Designing a nanobody against UPF0102 protein U2P91_02715

The target is UPF0102 protein U2P91_02715 from Eubacteriales, and the sequence shown may be only one of its domains. The binder is a nanobody, a single antibody domain that reaches its target through three loops, CDR1, CDR2 and CDR3. Every structure and outcome here is computed by a model, not measured, so whether any design really binds is unknown. Numbering runs sequentially along each chain.

Target sequence: MKTHNLKKGKAGEALAVTFLENINHRICQMNYKKPSGEIDLITQDGDTLVFVEVKYRKNLDYGYPREAVNRAKQKRIAKTALWYLKEKQLDDVSVRFDVIEIYYGLDGEQVINHFENAFSF

Starting design: QVQLVESGGGLVQPGGSLRLSCAASGFPLDDFLMSWVRQAPGEGFEWVSSIFDDEVFHDGDSAKGRFTTSRDDAKNTLYLQMSNLQPEDTGVYYCATRPIGSPRREFDSWGQGTQVTVSS

Structure prediction before any mutation:
């Protein structure tokens, strides 16, 4: 398996799914797409509907800084989430935006970081 | 400090038109989910429309296509254009913000409301 090919790929999404299921998220939908944008994963964490962005961090071998989901991307995700809520007629649900970061260290070790409530509006 | 100030309400005859304005200060409108909400006398609140970024969301049958929602980012102002007004449109119209992404956030900012009265 090539580490360079996990960026937003099916393998990376599968890792995120396994991670989230292990912490009791239920997967509601994957790869939800609208003209406004796309959402990689939509899960249920208790009573909260969670919109998840899966990203790969560049190799940390030499201290490269972590890159946040920029505000333009956050807006596209939020718009697309609003369409999901309207489509499913979910007016009165708790929602959250999470980020799953995946990278491989120098030793080839797989690292998954979960940032709950990574952004809001 | 977020502030929302509605204006443009008044007394109008049935079939008339009004444009409501909501001037926002303390935040850029395009970063927030903005909504028009109205309350008829003795009734609960009714959602009219919302706008976020470049998308407008309507309840399909609300106002039956007589109302148009828009935003002017240069003036940081939200608008509700109302046409063919009827007596059942009478009420107080509010603009409001609601946070996206945290149900326990307490950023429910409301304006004072503007009265719309449709009467002969």
């Amino acid at each position: 398996m090539k580490t360079h090919n996990l960026k937003k790929g099916k393998a990376g999404e599968a890792l995120a799914v396994t991670f989230l299921e292990n912490i009791n998220h239920r997967i509601c939908q994957m790869n939800y797409k609208k003209p406004s944008g796309e959402i990689d994963l939509i899960t249920q964490d208790g009573d909260t509907l969670v919109f998840v962005e899966v990203k790969y961090r560049k190799n940390l071998d030499y201290g490269y800084p972590r890159e946040a989901v920029n505000r333009a991307k956050q807006k596209r995700i939020a718009k697309t989430a609003l369409w999901y809520l309207k489509e499913k007629q979910l007016d009165d649900v708790s929602v959250r935006f999470d980020v799953i970061e995946i990278y491989y260290g120098l030793d080839g070790e797989q690292v998954i970081n979960h940032f709950e409530n990574a952004f809001s509006f | 400090q977020v502030q929302l100030v509605e204006s443009g309400g008044g007394l109008v005859q049935p079939g008339g038109s009004l444009r409501l304005s909501c001037a926002a200060s303390g935040f850029p409108l395009d970063d927030f989910l903005m909504s028009w909400v109205r309350q008829a006398p003795g009734e609960g609140f009714e959602w009219v429309s919302s706008i976020f970024d470049d998308e407008v969301f309507h309840d399909g049958d609300s106002a039956k296509g007589r109302f148009t929602t828009s935003r002017d980012d240069a003036k940081n102002t939200l608008y509700l254009q109302m046409s063919n007004l009827q007596p059942e449109d009478t009420g107080v119209y509010y603009c409001a913000t609601r946070p996206i992404g945290s149900p326990r956030r307490e950023f429910d900012s409301w304006g004072q409301g503007t009265q719309v009265t449709v009467s002969s």

In the modelled complex, CDR1 and CDR2 lie along a target helix rich in lysine. Asp30 and Asp31 of the binder form salt bridges with the target's Lys75, and Asp53 and Asp54 do the same with Lys79. Between these charges sits a greasy patch: the binder's Phe52 covers Lys75, Ala78, Lys79, Leu82 and Phe121, while Phe57 rests on Leu82 and Trp83. Glu55 hydrogen-bonds to Trp83. CDR3 reaches the other side of the site, where Ile100 nestles among the target's Leu82, Phe97 and Phe121 and pairs backbone to backbone with Phe121. Pro103 leans on Ser94. This starting design is the first incumbent, the one each new design must beat.

Design 1. The swaps are D31M/I100Y, one in CDR1 and one in CDR3. The binder carrying them is predicted to be a much weaker hit than the incumbent, which stays. Asp31 had a salt bridge with the target's Lys75, and Ile100 filled the pocket formed by Leu82, Phe97 and Phe121. The model finds no placement it trusts for the new binder, so its contacts can't be read. Methionine has no charge to offer Lys75, which probably hurts, but the two swaps can't be separated.

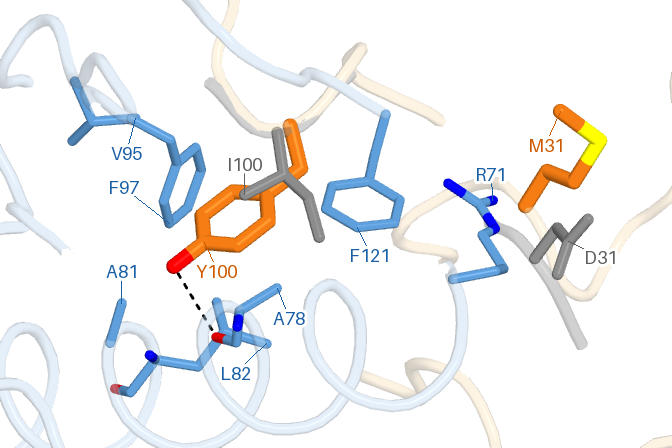
Close-up of D31M and I100Y, with old side chains gray, new ones orange and target residues, including Arg71, Leu82, Phe97 and Phe121, blue. These views use one predicted model apiece and draw its polar contacts as dashes; the text goes by what most predictions agree on, which may be fewer bonds.

Design 2. The swap is F52V, in CDR2. Once it is introduced, the interaction with the target is predicted to weaken greatly, and the incumbent stays. Phe52 is the broadest hydrophobic contact in the interface, touching the target's Lys75, Ala78, Lys79, Leu82 and Phe121. With valine the model no longer settles on a reliable pose. The likely reason is size: valine is too small to cover what the aromatic ring covered.

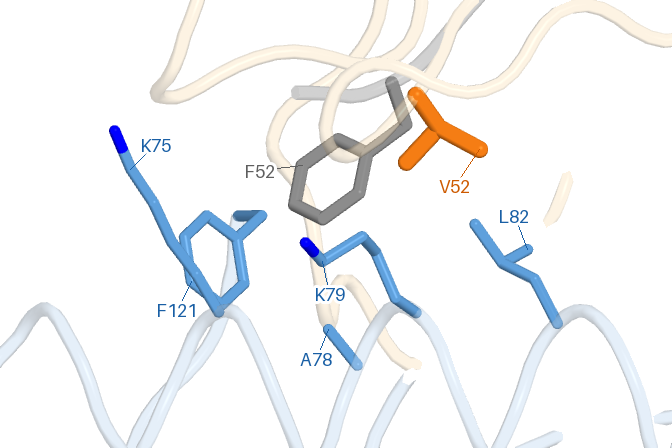
Close-up of F52V, laid onto the earlier design's pose, with the target's Lys75, Ala78, Lys79, Leu82 and Phe121.

Design 3. The swap is E106P, late in CDR3. With it, the binder is expected to bind about as tightly as before, so the incumbent stays. Glu106 has no lasting contact with the target, and neither does the proline that replaces it. With nothing gained or lost at the interface, a level result is unsurprising.

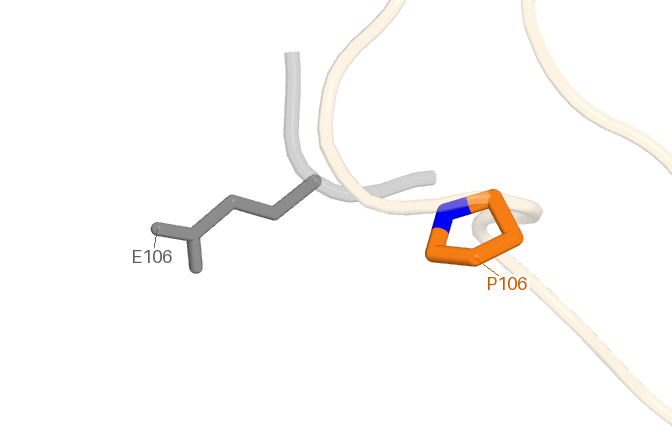
Close-up of E106P, with the old binder laid onto the new pose and no target residue close enough to be drawn.

Design 4. The swaps are E55K/F57I, both in CDR2. This mutant should, by prediction, bind the target far less avidly than the incumbent, which stays. Glu55 packed against the target's Lys79 and Trp83 and hydrogen-bonded to Trp83; Phe57 lay on Leu82 and Trp83. No trustworthy pose emerges for the new pair. Lysine at 55 brings positive charge to a lysine-rich surface, so repulsion is a plausible cause, though the swap at 57 may contribute.

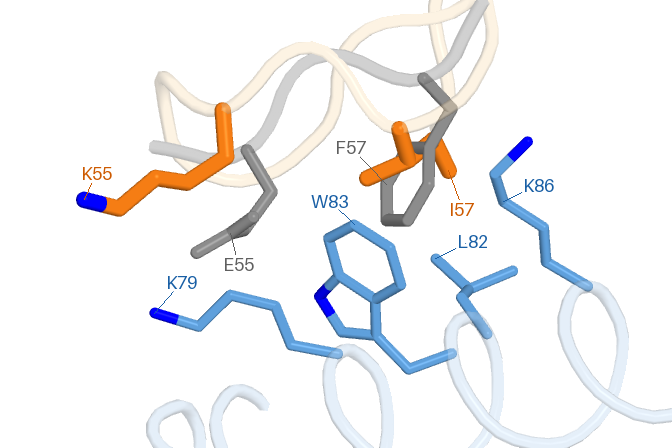
Close-up of E55K and F57I, laid onto the earlier design's pose, with the target's Lys79, Leu82, Trp83 and Lys86.

Design 5. The swap is R98P, at the start of CDR3. If it were made, binding would probably be compromised, plainly though not drastically, and the incumbent stays. Arg98 only grazes the target's Asp91, and proline doesn't touch it. Elsewhere, His58 loses its backbone hydrogen bond to Lys86, and Ile100 loses both its packing and its backbone pairing with Phe121. A few new contacts, such as Leu33 on Phe121, don't make up for this. Proline also lacks the positive charge that could attract Asp91, which may matter.

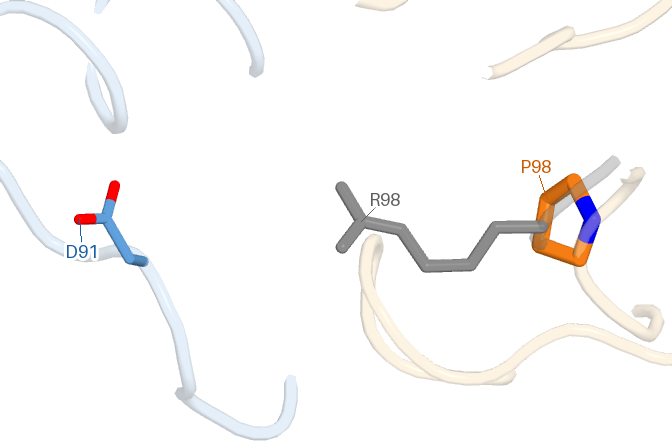
Close-up of R98P beside the target's Asp91.

Design 6. The swaps are S102G/P103G, neighbours near the tip of CDR3. In this variant the bond with the target is predicted to be stronger than in the incumbent, so it becomes the new incumbent. Ser102 had only a glancing contact with the target's Val95, and Pro103 packed on Ser94. Now both glycines pair backbone to backbone with Val95, while the backbone of Gly102 also bonds to Asn117 and that of Gly103 to Ser94. Having no side chains, the glycines probably let the loop come close to the target here. Which one matters more is not resolved.

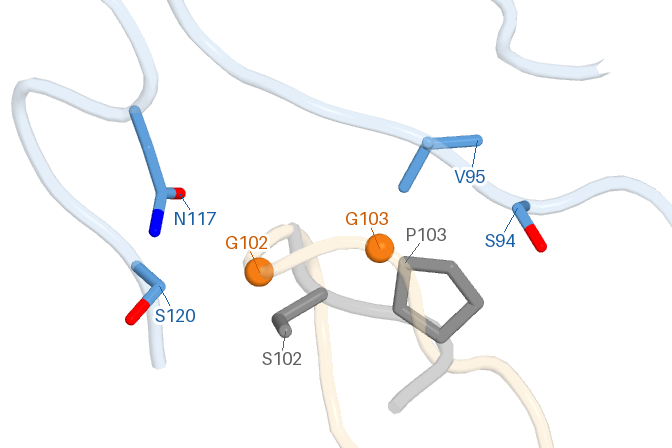
Close-up of S102G and P103G, with the target's Ser94, Val95, Asn117 and Ser120.

Design 7. The swap is I100V, in the middle of CDR3. The binder with it is predicted to be a hit comparable to the incumbent, which stays. Valine keeps the packing on the target's Leu82 and Phe97 and the backbone pairing with Phe121, losing only the side-chain contact with Phe121. Both residues are compact and greasy, which probably explains why so little changes.

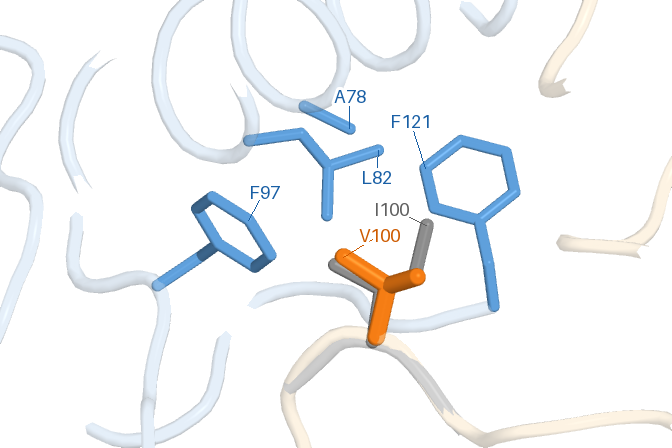
Close-up of I100V, with the target's Ala78, Leu82, Phe97 and Phe121.

Design 8. The swap is E106P again, now in a binder that carries Gly102 and Gly103. Once it is introduced, the interaction with the target is predicted to strengthen, and this design becomes the incumbent. Position 106 still touches nothing on the target. The visible change is at Arg98, which now forms a salt bridge with the target's Asp91. That added charge pair may account for the gain, but the contacts don't show how a proline at 106 brings it about.

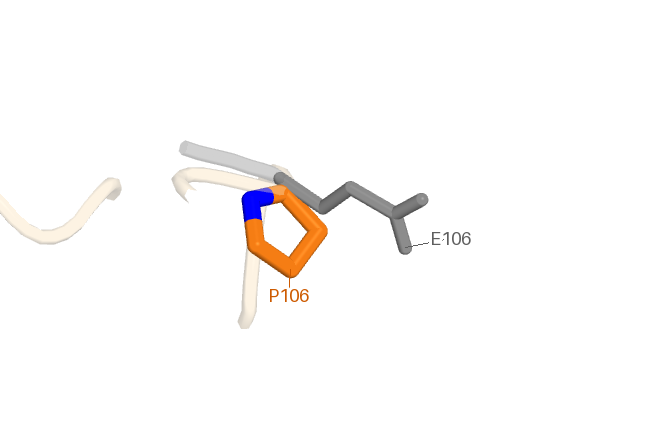
Close-up of E106P, with no target residue close enough to be drawn.

Design 9. The swaps are D53E/R98F/P99N/I100T, one in CDR2 and three in CDR3. With them, the binder is expected to bind far less tightly, and the incumbent stays. Asp53 held the target's Lys79, Arg98 held Asp91, and Ile100 filled its hydrophobic pocket; Pro99 barely met Phe121. The model offers no dependable pose for the replacement set. Phenylalanine can't form Arg98's salt bridge and threonine is more polar than isoleucine, so either could be costly, but four swaps together can't be untangled.

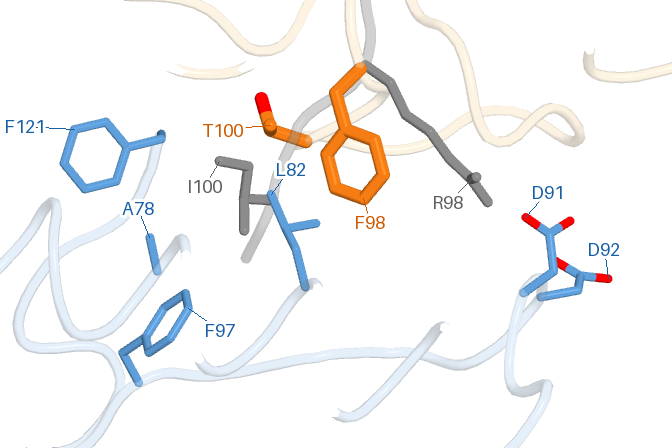
Close-up of R98F and I100T, laid onto the earlier design's pose, with target residues including Leu82, Asp91, Phe97 and Phe121.

Design 10. The swaps are I100L/F107R, both in CDR3. This mutant should, by prediction, bind the target far less avidly than the incumbent, which stays. Leucine keeps every contact isoleucine had, and position 107 touches nothing before or after. The losses lie elsewhere: Arg98 gives up its salt bridge with the target's Asp91, Gly103 its backbone bond to Ser94, and Arg105 its packing on Val95. Losing the charge pair probably hurts, but the contacts don't say which swap is responsible.

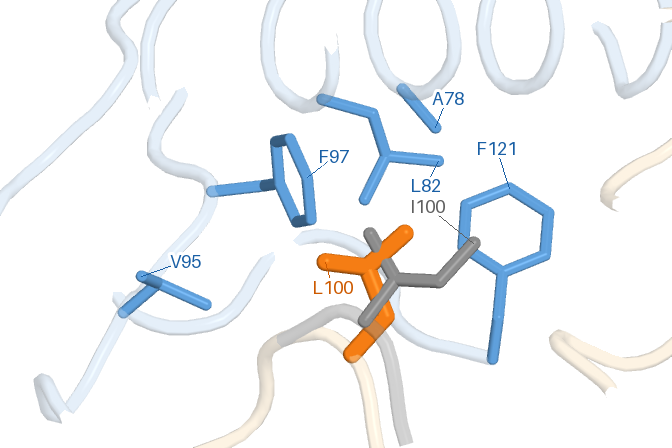
Close-up of I100L, with target residues including Ala78, Leu82, Phe97 and Phe121.

Design 11. The swaps are L29I/F32A/I100V/F107R, two in CDR1 and two in CDR3. If they were made, binding would probably be improved, and this design becomes the incumbent. Positions 29, 32 and 107 have no steady contact with the target before or after. Val100 gives up packing on Ala78 and Phe121 but keeps Leu82, Phe97 and the backbone pairing with Phe121. Asp53 now also packs on Lys75, and the backbone of Arg104 bonds to Ser94, while Arg105 leaves Val95. These modest changes don't clearly explain the gain, and no single swap can claim it.

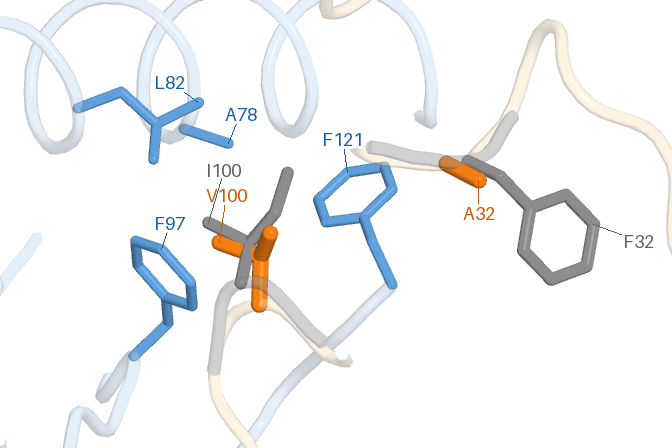
Close-up of F32A and I100V, with the target's Ala78, Leu82, Phe97 and Phe121.

Design 12. The swaps are V56I/R104G, in CDR2 and CDR3. In this variant the bond with the target is predicted to be about as strong as in the incumbent, which stays. Residue 56 merely brushes the target's Trp83 either way. At 104 the hydrogen bond to Ser94 comes from the binder's backbone, so it survives the loss of arginine's side chain. Asp53 gains a salt bridge with Lys75, while Gly103 loses its own bond to Ser94.

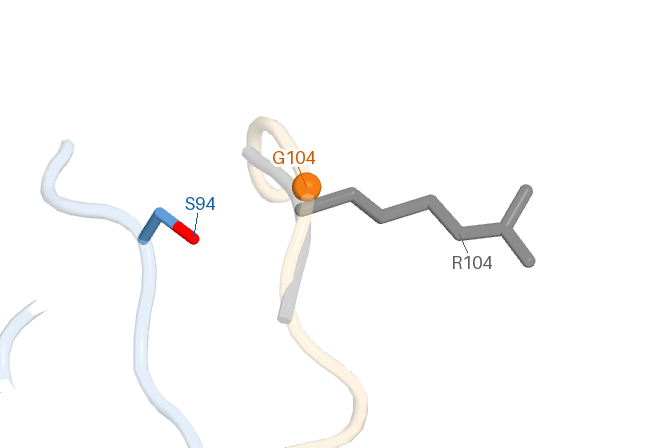
Close-up of R104G beside the target's Ser94.

Design 13. The swaps are V100L/G102A/G103R/R107F, all in CDR3. The binder with them is predicted to be a much weaker hit than the incumbent, which stays. Leu100 packs well, even regaining Phe121. The trouble shows at the next positions: Ala102 and Arg103 lose the backbone bonds the glycines made to the target's Ser94, Val95 and Asn117, and Arg104 loses its bond to Ser94. Added side-chain bulk probably keeps the loop from sitting as close, though the swaps come as a group.

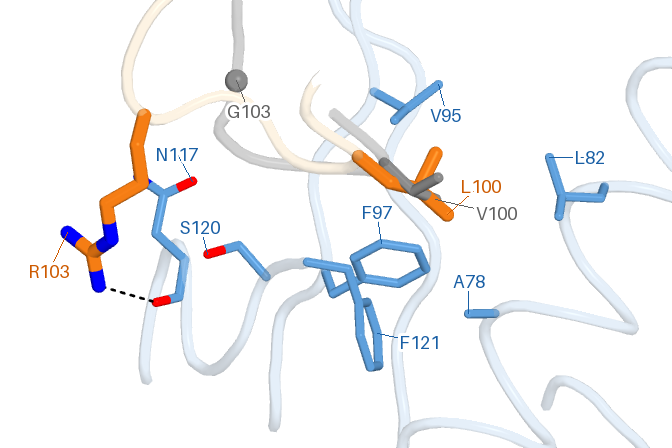
Close-up of V100L and G103R, with target residues including Leu82, Val95, Asn117 and Phe121.

Design 14. The swap is G103F. Once it is introduced, the interaction with the target is predicted to weaken greatly, and the incumbent stays. Phe103 finds plenty to touch, packing on the target's Leu82, Leu85, Lys86 and Asp91 and pairing backbone to backbone with Asp91. Yet the whole pose shifts, and the bonds from 103 to Ser94 and Val95 vanish, along with Asp30's backbone bond to Lys75 and Val100's packing on Phe97. The ring is probably too large for this spot, and its new contacts don't repay the old ones.

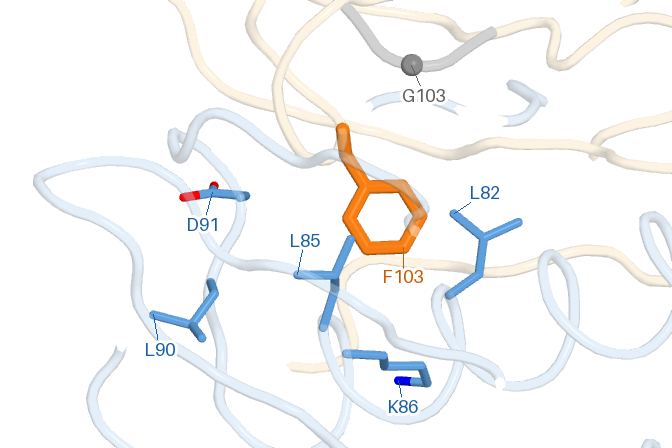
Close-up of G103F, with the old binder laid onto the new pose and target residues including Leu82, Leu85, Lys86 and Asp91.

Design 15. The swap is F57M, in CDR2. With it, the binder is expected to bind about as tightly as the incumbent, which stays. Methionine still packs on the target's Leu82 and Trp83, and its backbone gains a hydrogen bond to Lys86. Asp30 also picks up a salt bridge with Lys75. Methionine is long and greasy, which probably lets it stand in for the ring.

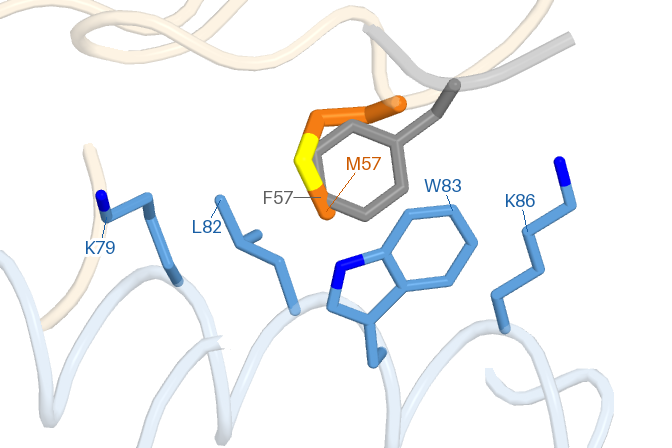
Close-up of F57M, with the target's Lys79, Leu82, Trp83 and Lys86.

Design 16. The swap is G103L. This mutant should, by prediction, bind the target far less avidly than the incumbent, which stays. Leu103 only skims the target's Val93 and Ser94, and the glycine's backbone bonds to Ser94 and Val95 are gone. Gly102 loses its pairing with Val95, Arg104 its bond to Ser94, and Asp30 its bond to Lys75. Here too, the bulk of a side chain at 103 is the likely culprit.

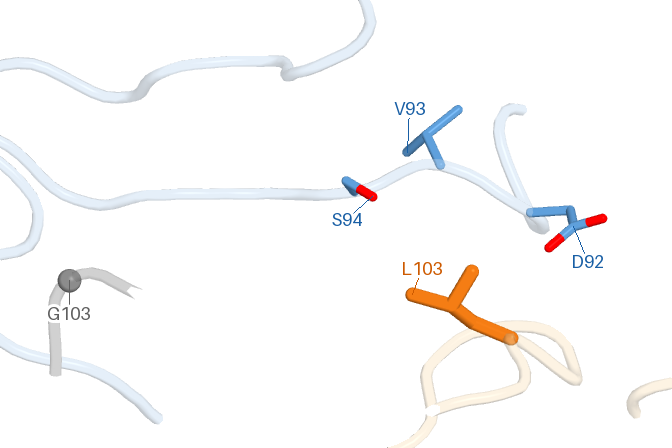
Close-up of G103L, with the old binder laid onto the new pose and the target's Asp92, Val93 and Ser94.

Design 17. The swaps are F52I/E55D/V56S/R105K, three in CDR2 and one in CDR3. If they were made, binding would probably be badly compromised, and the incumbent stays. Ile52 no longer reaches the target's Ala78 or Leu82. Asp55 gains a salt bridge with Lys79 but loses the packing and hydrogen bond that Glu55 gave Trp83. Ser56 touches nothing, and Lys105 packs on Asp92. Asp54 also loses its salt bridge with Lys79. The smaller side chain at 52 is a likely contributor, not a proven one.

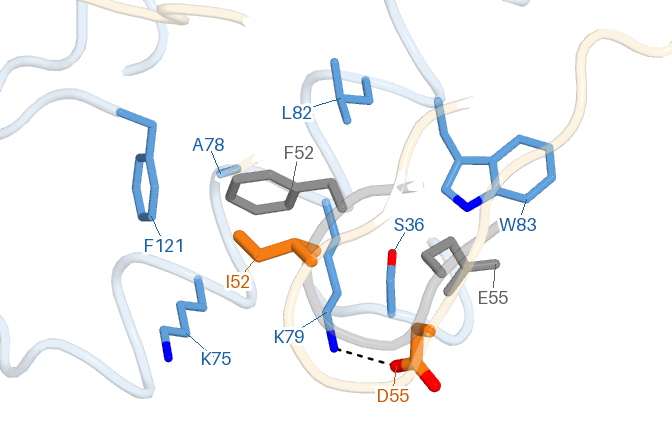
Close-up of F52I and E55D, with target residues including Lys75, Lys79, Leu82, Trp83 and Phe121.

Design 18. The swaps are D31E/F52L, in CDR1 and CDR2. In this variant the bond with the target is predicted to be far weaker than in the incumbent, which stays. Asp31 made salt bridges with the target's Arg71 and Lys75, and Phe52 covered its usual broad patch. The model can't place the new binder with confidence. Glutamate keeps the negative charge, so the loss of the aromatic ring at 52 is the more likely problem, though the pair isn't separated.

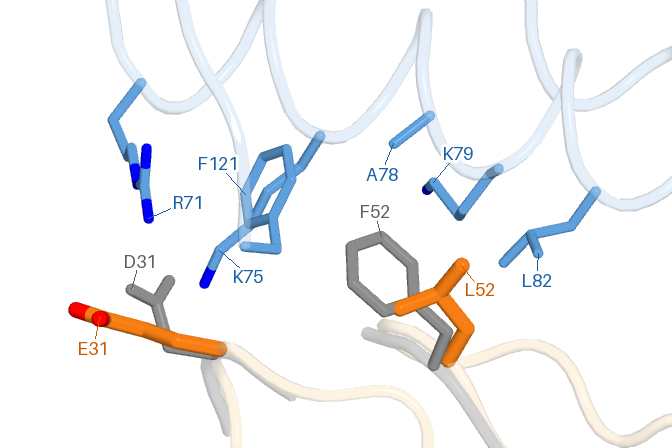
Close-up of D31E and F52L, laid onto the earlier design's pose, with target residues including Arg71, Lys75, Leu82 and Phe121.

The last incumbent, design 11, is the best of the series. It differs from the starting design by L29I/F32A/I100V/S102G/P103G/E106P/F107R and is predicted to bind far better, with a confidently modelled interface.

Final design: QVQLVESGGGLVQPGGSLRLSCAASGFPIDDALMSWVRQAPGEGFEWVSSIFDDEVFHDGDSAKGRFTTSRDDAKNTLYLQMSNLQPEDTGVYYCATRPVGGGRRPRDSWGQGTQVTVSS

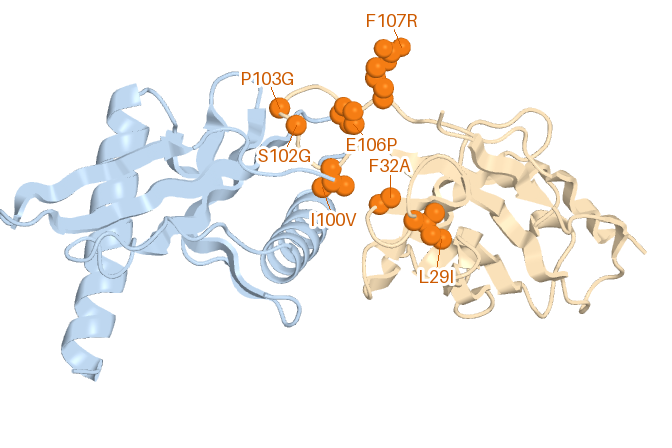
The whole final complex, with the target pale blue, the binder pale orange and the side chains that differ from the start shown as orange spheres.

What this target wants from a binder

The predictions favor a large aromatic side chain at 52, set over the target's Lys75, Ala78, Lys79, Leu82 and Phe121. Valine alone is costly there, and leucine and isoleucine appear only in designs that fall far behind. Position 57 also wants a sizeable greasy side chain, but methionine serves about as well as phenylalanine.

Around that core, the target's Arg71, Lys75 and Lys79 call for negative charge, supplied by Asp31, Asp53 and Asp54. Glu55 adds a hydrogen bond to Trp83. Designs that change 31, 53 or 55 all do much worse, but always alongside other swaps, so the evidence for each position is suggestive. Adding positive charge here looks unwise.

In CDR3, the predictions favor arginine at 98, facing Asp91, and a compact aliphatic residue at 100, where isoleucine and valine are nearly interchangeable on their own. Tyrosine, threonine and leucine at 100 occur only in losing combinations, so their own effect is unsettled.

Glycines at 102 and 103 let the backbone bond with Ser94, Val95 and Asn117. At 103, phenylalanine and leucine are each very costly alone, so bulk is best avoided there. Finally, residues that never touch the target can still matter: proline at 106 changes little in the starting loop but helps once the glycines are in place.